The target was the transposase-like Mu C-terminal domain-containing protein from an unclassified Sulfuricurvum.

Target sequence: MSAVPSYSPIIREVVNGGVTFNNQRYEHEELHGYEGSDVKLDLEIDVDTEKECFRIYTMFDDEICVIEIGDVESIGELS

Starting antibody Fv, numbered sequentially along each chain: VH: EVKLLESGPGLVQPSQTLSLTCTVSGFSLTDFGVSWVRQPPGKGLEWIAAIWRNGGKLYNSALKSRLSINRDTSKSQVFLKMNSLQTEDTAIYFCTRLTVGGAIQYWGPGTMVTVSS VL: DIQMTQSPPSLSASLGDKVTITCQASQDIYEGLAWYQQKPGKAPRQLIRYAVFNSLGTPSRFSGSGSGRDFSFSISNVASEDIASYYCLQWNDLYTFGAGTKLEIK

Predicted structure:
């Protein structure tokens, strides 16, 4: 008997080698082979760096790639 | 281990300027941003200001004219100034560490600020 | 500015109940929402980020859902340690907390 995750998987369609989450686009060279396919996104935090990443899987749970979550620099007001 | 510690004056008089310091450890201010959140006694949370890891600054729109956030990355300190204090500024003031994506993740224990004559 | 309407302001539940708290944003915030728990006299603790992802150490009986403008947070099998105030937070444009929900166990 397998454990069931506490939340539903996040599913996104690959468009032009990328996916969109939280109004931000995430691209990776490994995603080009999955154009038009649905993929699963899971949030991971690197234990050593504390960087947030999406680990991206096929709908059959085969890992495709890992993409770091983007910097918020563009939303700050700078002088 | 990530730690944040607020320090401030405790008691201040109306019309004076509040100066708060957040001293951080376990991370660099160039790697993660910091924000300030306050909570009046018995009331909800109110975000005040943030400074990103790149030095960009954000302020609560209603408070912006009275606020200044700055940092000294070499001392691992973030500073909040709020001028023209009134009694409704009485609150616990928390500093927080942001994720790279901007979410509030770690919280300090808070410091009580009472604005009273 | 983005306004967050959190409902209800308070809840009374029995042990073992399922409770649901909602937050509605005044505009599209996509998945830029988190949920926090604050026990009396303590700093808040993040339970959920990006609307649906449980933070490390968050029990599986806590869950979040929603996207866009309408968000829900649920506690299954409510326990006495869940007595707290709960807040949503958006950070799509500046930062806005919901007004909070106080959970009591009867």
């Amino acid at each position: 008997m397998s454990a069931v995750p506490s939340y539903s998987p996040i599913i996104r369609e690959v468009v032009n080698g990328g996916v969109t989450f939280n109004n931000q686009r995430y691209e990776h060279e490994e995603l080009h082979g999955y154009e038009g396919s649905d993929v699963k996104l899971d949030l991971e935090i690197d234990v050593d760096t504390e960087k947030e990443c999406f680990r991206i899987y096929t709908m059959f749970d085969d890992e495709i790639c890992v993409i770091e979550i983007g910097d918020v620099e563009s939303i700050g007001e700078l002088s | 281990e990530v730690k944040l510690l607020e320090s401030g004056p405790g008691l201040v008089q109306p019309s004076q300027t509040l100066s708060l310091t957040c001293t951080v450890s376990g991370f660099s201010l160039t790697d993660f941003g910091v924000s300030w959140v306050r909570q009046p006694p018995g009331k909800g949370l109110e975000w005040i200001a943030a400074i990103w890891r790149n030095g960009g600054k954000l302020y609560n729109s209603a408070l912006k004219s009275r606020l200044s956030i700055n940092r000294d990355t070499s001392k691992s300190q973030v500073f909040l100034k709020m001028n023209s204090l009134q009694t409704e500024d009485t609150a616990i003031y928390f500093c927080t560490r942001l994720t790279v994506g901007g979410a509030i993740q770690y919280w300090g224990p808070g410091t009580m600020v009472t604005v009273s004559s | 500015d983005i306004q967050m309407t959190q409902s209800p302001p308070s809840l009374s539940a029995s042990l073992g109940d399922k409770v649901t708290i909602t937050c509605q944003a005044s505009q599209d915030i996509y998945e830029g929402l988190a949920w926090y728990q604050q026990k009396p006299g303590k700093a808040p603790r993040q339970l959920i980020r990006y609307a649906v992802f449980n933070s490390l150490g968050t029990p599986s009986r806590f869950s979040g859902s929603g996207s866009g403008r309408d968000f829900s947070f649920s506690i299954s099998n409510v326990a006495s340690e869940d007595i707290a105030s709960y807040y949503c937070l958006q950070w799509n444009d500046l930062y806005t907390f919901g007004a909070g929900t106080k959970l009591e166990i009867k």

All structures and outcomes here were predicted by computer, and none was checked in the laboratory.

## Design 1: VH 100, VL 50

We began with VH Val100Tyr and VL Tyr50Thr, a predicted loss against the starting antibody. Val100, in CDR-H3, had rested on target Gly70 and Asp71, while Tyr50, in CDR-L2, had covered target Phe21, Asn22 and Ile69. The variant could not be placed reliably, perhaps through crowding at one site or lost aromatic packing at the other.

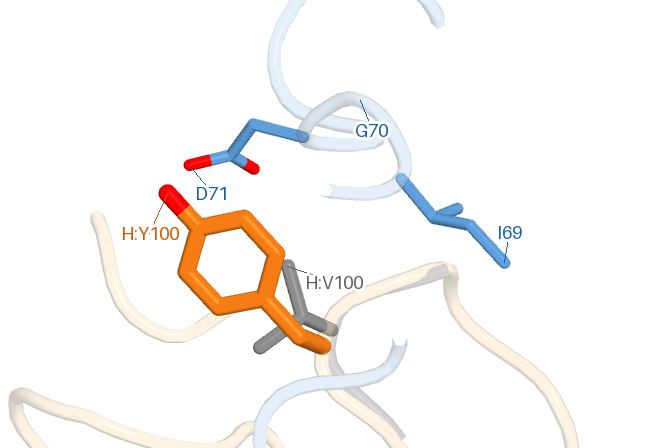
VH Val100Tyr overlaid on the earlier pose, with the old side chain gray, the new one orange, and target Ile69, Gly70 and Asp71 blue. Dashes in these pictures mark polar contacts in a single prediction; the text goes by what most predictions agree on, which may be fewer bonds.

## Design 2: VH 101, VL 53

VH Gly101Arg with VL Phe53Thr was expected to hurt. Gly101 had only grazed the target, but Phe53 had lain against a largely hydrophobic patch of target Ile10, Phe21, Asp42, Leu43 and Phe54. The new contacts were uncertain; threonine may have been too small, or arginine too bulky.

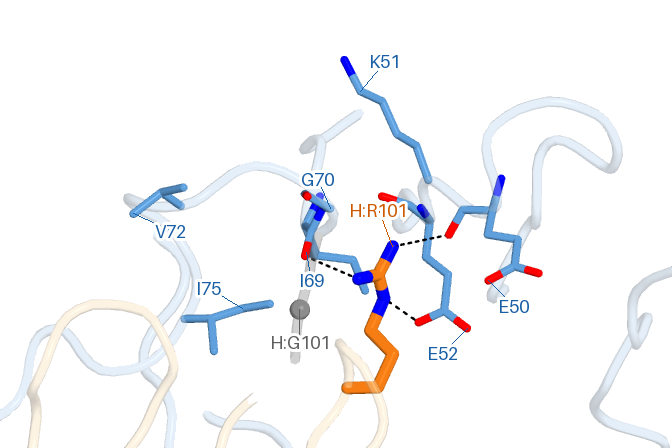
VH Gly101Arg near target Glu52, Ile69, Gly70 and Val72.

## Design 3: VH 106, VL 49

Pairing VH Tyr106Glu with VL Arg49His gave a poorer predicted binder, with no dependable pose. Arg49, a framework residue, had touched target Leu43 and formed a salt bridge with target Glu52, which a shorter, mostly neutral histidine would struggle to keep. The new glutamate may also have repelled target Glu50.

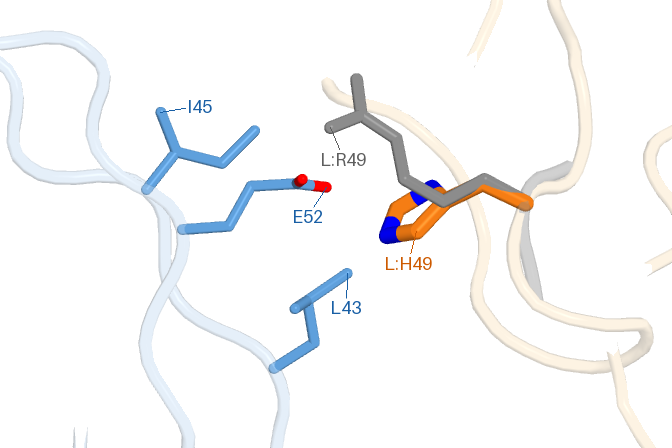
VL Arg49His overlaid beside target Leu43, Ile45 and Glu52.

## Design 4: VL 32 and 50

VL Gly32Gln and Tyr50Leu were computed to be unfavorable together. Both original residues had met target Asn22, the glycine through a backbone hydrogen bond and the tyrosine through packing. The new arrangement was unresolved, but either mutation could have disturbed that fit.

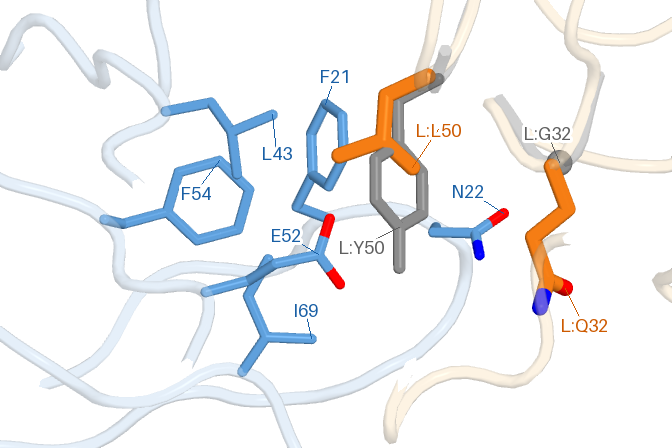
VL Tyr50Leu and Gly32Gln overlaid near target Phe21, Asn22 and Ile69.

## Design 5: VH 56 and 102

VH Gly56Ser with Gly102Phe was predicted to be tolerated, without displacing the current lead. Both glycines had been marginal contacts. Ser56 found no steady partner, but Phe102 reached target Ile75 and Gly76, and VH Gly101 gained a backbone hydrogen bond to target Glu52. Losing the salt bridge to target Asp71, and some packing against target Val72 and Glu52, apparently offset this.

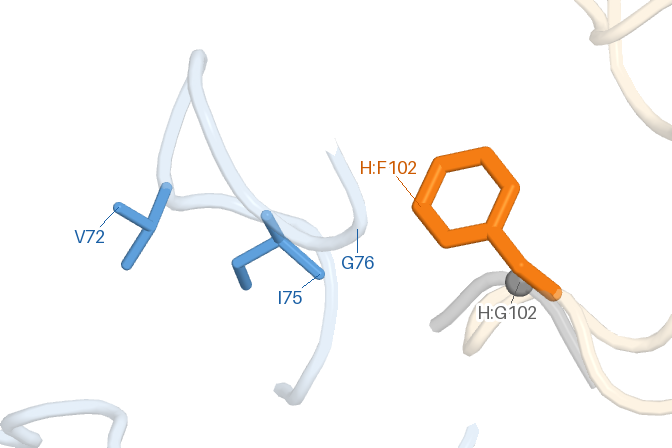
VH Gly102Phe with target Val72, Ile75 and Gly76.

## Design 6: VL 31 and 32

Next came VL Glu31Met and Gly32Lys in CDR-L1, predicted to be damaging. Glu31 had formed a salt bridge with target Arg12 and hydrogen bonds with target Asn22. No trustworthy complex emerged, plausibly because the pair removed a negative charge and added a positive one near that arginine.

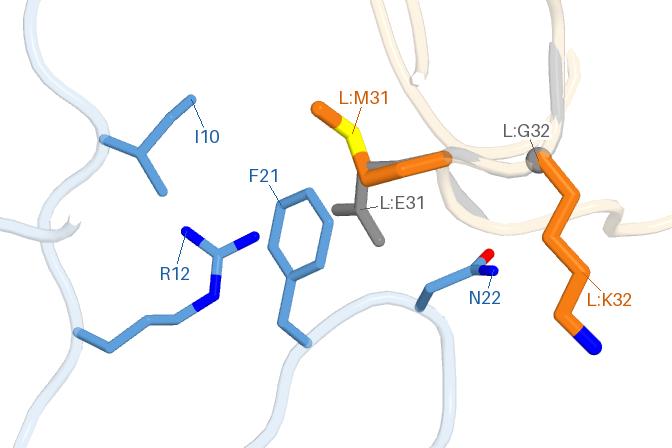
VL Glu31Met and Gly32Lys overlaid beside target Arg12, Phe21 and Asn22.

## Design 7: VH 97, VL 49

VH Arg97Glu plus VL Arg49Ala brought a predicted loss. These arginines had paired with target Glu50 and Glu52, respectively. The variant's position was unclear, but reversing one charge and deleting the other probably suited this acidic stretch poorly.

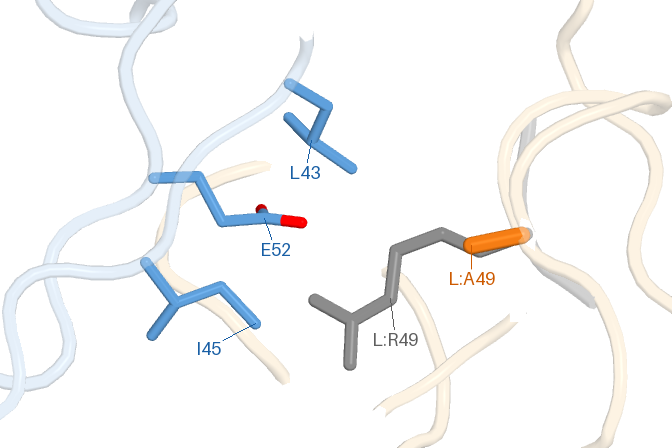
VL Arg49Ala overlaid near target Leu43, Ile45 and Glu52.

## Design 8: VH 106, VL 30

The combination of VH Tyr106Ile and VL Tyr30Ser was expected to hurt. Tyr106 had just brushed target Glu50, whereas Tyr30 had leaned on target Asn22 and Asn23. Serine offered much less surface, though without a credible pose neither mutation could be singled out.

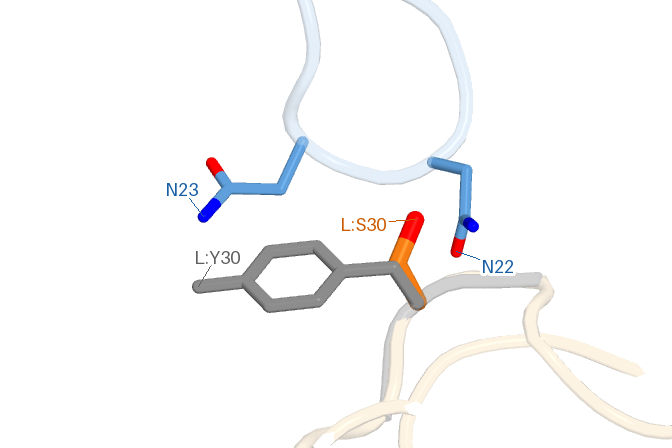
VL Tyr30Ser overlaid beside target Asn22 and Asn23.

## Design 9: VH 53, VL 31

With VH Arg53Met and VL Glu31Pro, the antibody was a poorer predicted binder. The original side chains had formed salt bridges with target Asp71 and Arg12, respectively, and neither replacement was charged. Proline also lacked a backbone amide hydrogen and might have distorted its loop, although the new geometry remained uncertain.

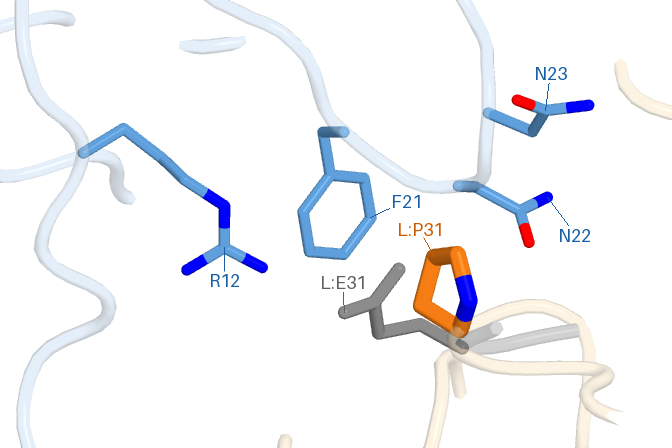
VL Glu31Pro overlaid near target Arg12, Phe21 and Asn22.

## Design 10: VH 97, VL 30

VH Arg97Lys with VL Tyr30Thr was computed to be unfavorable and yielded no reliable placement. Lysine preserved the charge that had paired with target Glu50. Arginine's reach and shape may therefore have mattered, or the tyrosine ring against target Asn22 and Asn23, or both.

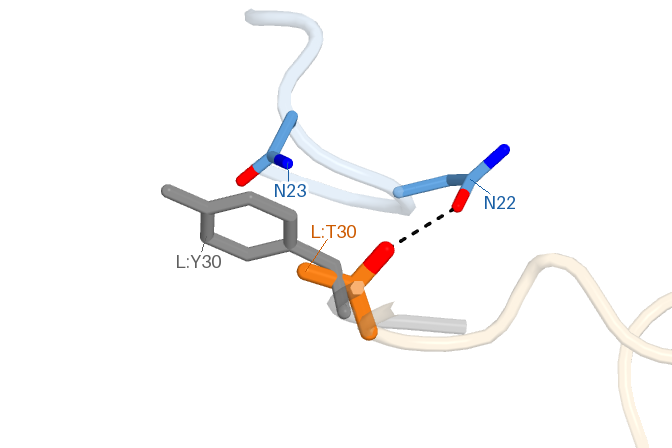
VL Tyr30Thr with target Asn22 and Asn23.

## Design 11: VH 53, VL 53

VH Arg53Asn and VL Phe53Ile were predicted to be damaging, so the starting antibody remained the current lead. The new interface was undefined. Asparagine could not supply the salt bridge to target Asp71, and isoleucine, though hydrophobic, may have covered the patch around target Phe21 less well than a flat ring.

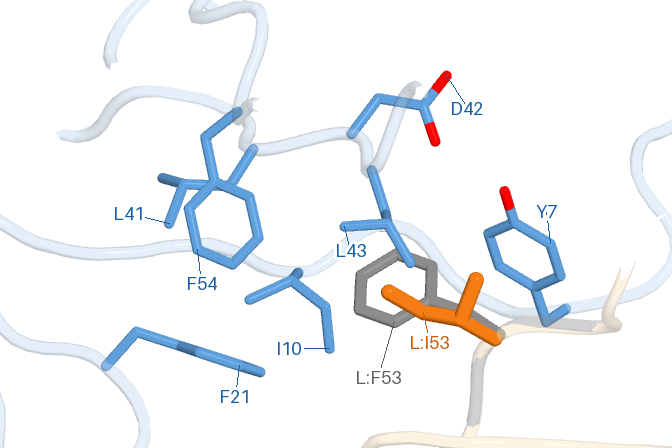
VL Phe53Ile overlaid among target Ile10, Phe21, Leu43 and Phe54.

## Design 12: VH 52, 53, 57 and 100

VH Trp52Tyr, Arg53Tyr, Lys57Thr and Val100Gly together produced a predicted gain and became the current lead. Tyr52 kept the contact with target Val72, Tyr53 replaced the salt bridge to target Asp71 with packing, and Thr57 had no steady partner. VL Arg49 lost its packing against target Glu52.

VH Gly100 gave up valine's packing but formed a backbone-to-backbone hydrogen bond with target Val72. That bond may have helped, although no mutation was tested alone.

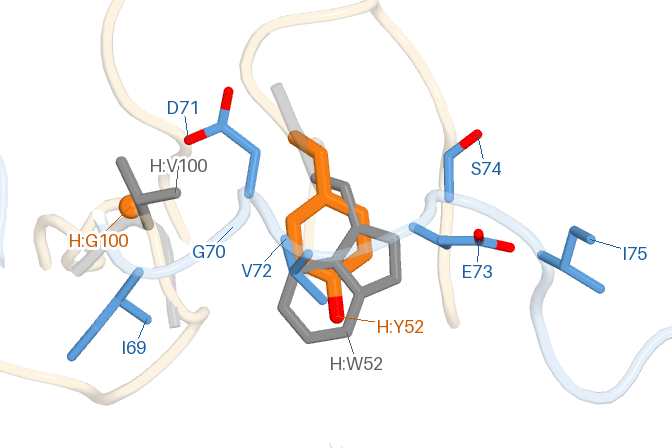
VH Val100Gly and Trp52Tyr along target Ile69 through Ile75.

## Design 13: VH 54 and 105

Adding VH Asn54Ser and Gln105Tyr was expected to help, and both were carried forward. Asn54 had by then lost its initial hold on target Glu73; the shorter serine restored both hydrogen bonding and packing. VH position 105 made no steady contact before or after, so any contribution was probably indirect. Meanwhile, VH Tyr106 replaced VH Phe32 against target Glu50.

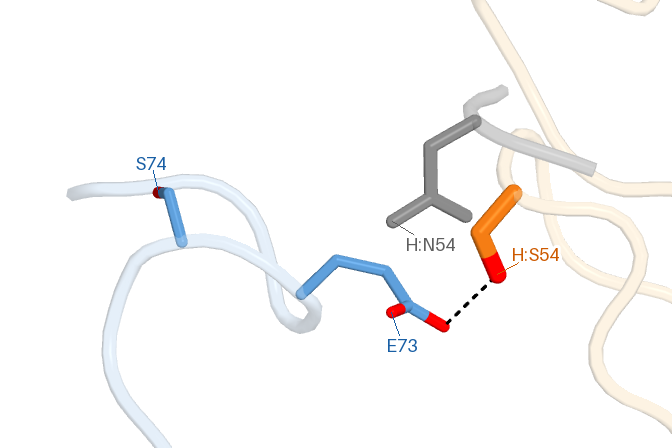
VH Asn54Ser beside target Glu73 and Ser74.

## Design 14: VH 97, VL 49

VH Arg97Tyr with VL Arg49Asn caused a large predicted loss and was dropped. The salt bridges to target Glu50 and Glu52 gave way to glancing contacts, and the backbone bond to target Val72 disappeared. New contacts from VH Thr99 and VL Tyr50 did not compensate. As in design 7, the acidic stretch seemed to need positive partners.

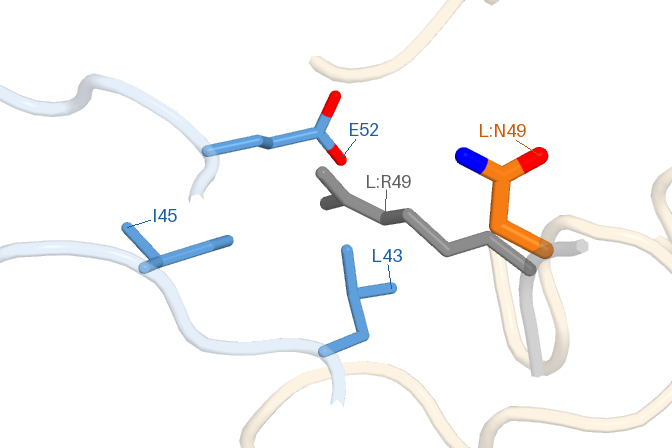
VL Arg49Asn with target Leu43, Ile45 and Glu52.

## Design 15: VH 53 and 100

The reversions VH Tyr53Arg and Gly100Val made a better predicted binder, which became the current lead. Arg53 regained its salt bridge to target Asp71, and Val100 packed against that aspartate while keeping the backbone bond to target Val72. That bond thus did not require glycine. VH Ser54 lost its packing against target Glu73, apparently an affordable cost.

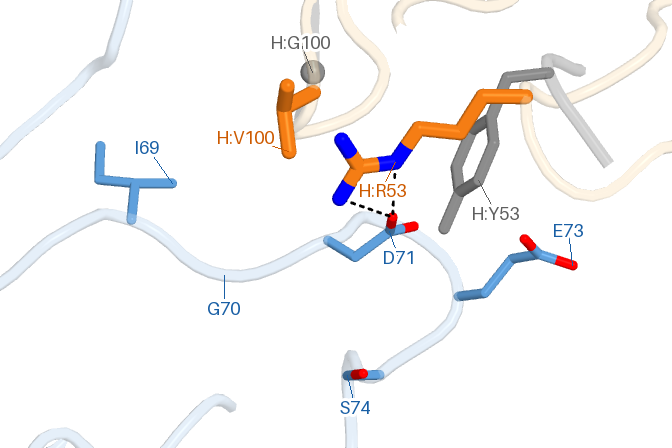
VH Gly100Val and Tyr53Arg near target Gly70, Asp71 and Glu73.

## Design 16: VH 57 and 103

VH Thr57Lys, another reversion, and VH Ala103Thr were predicted to be advantageous and were kept. Neither position touched the target steadily before or after. VL Arg49 gained packing against target Ile45, but the contacts offered no clear explanation for the result.

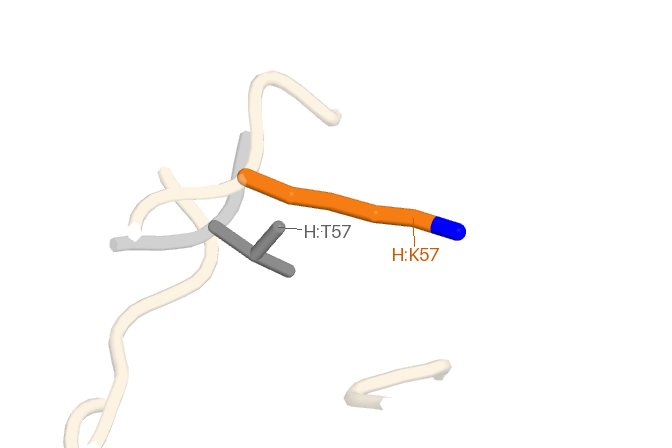
VH Thr57Lys, with no target residue close enough to draw.

## What the predictions favored

Design 16 was the best overall, and a far better predicted binder than the start. It carried VH Trp52Tyr, Asn54Ser, Ala103Thr and Gln105Tyr, with VL unchanged.

Final sequence: VH: EVKLLESGPGLVQPSQTLSLTCTVSGFSLTDFGVSWVRQPPGKGLEWIAAIYRSGGKLYNSALKSRLSINRDTSKSQVFLKMNSLQTEDTAIYFCTRLTVGGTIYYWGPGTMVTVSS VL: DIQMTQSPPSLSASLGDKVTITCQASQDIYEGLAWYQQKPGKAPRQLIRYAVFNSLGTPSRFSGSGSGRDFSFSISNVASEDIASYYCLQWNDLYTFGAGTKLEIK

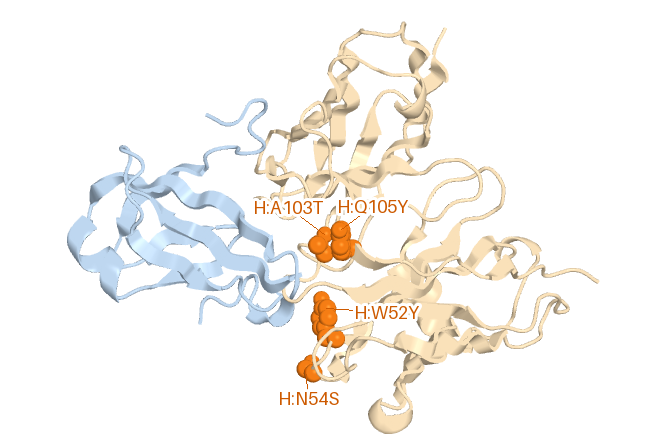
The final complex, with the target pale blue, the binder pale orange, and side chains differing from the start as orange spheres.

So what did this target want? First, the predictions favored complementary charges: arginines at VH 53, VH 97 and VL 49 facing target Asp71, Glu50 and Glu52, and glutamate at VL 31 facing target Arg12. Second, they favored aromatic rings, with VL Phe53 on the hydrophobic patch and VL Tyr30 and Tyr50 around target Asn22, alongside the small VL Gly32. Third, along target Asp71 to Glu73, they favored packing from VH Tyr52, a small hydrogen-bonding residue at VH 54, and a valine at VH 100 whose backbone could reach target Val72.

Because the mutations came in groups, these individual preferences remained inferences. Still, every design that altered a VL contact was predicted to hurt. The predictions argued against removing those rings or the charges facing target Arg12, Glu50 and Glu52, and favored making adjustments in CDR-H2 and CDR-H3.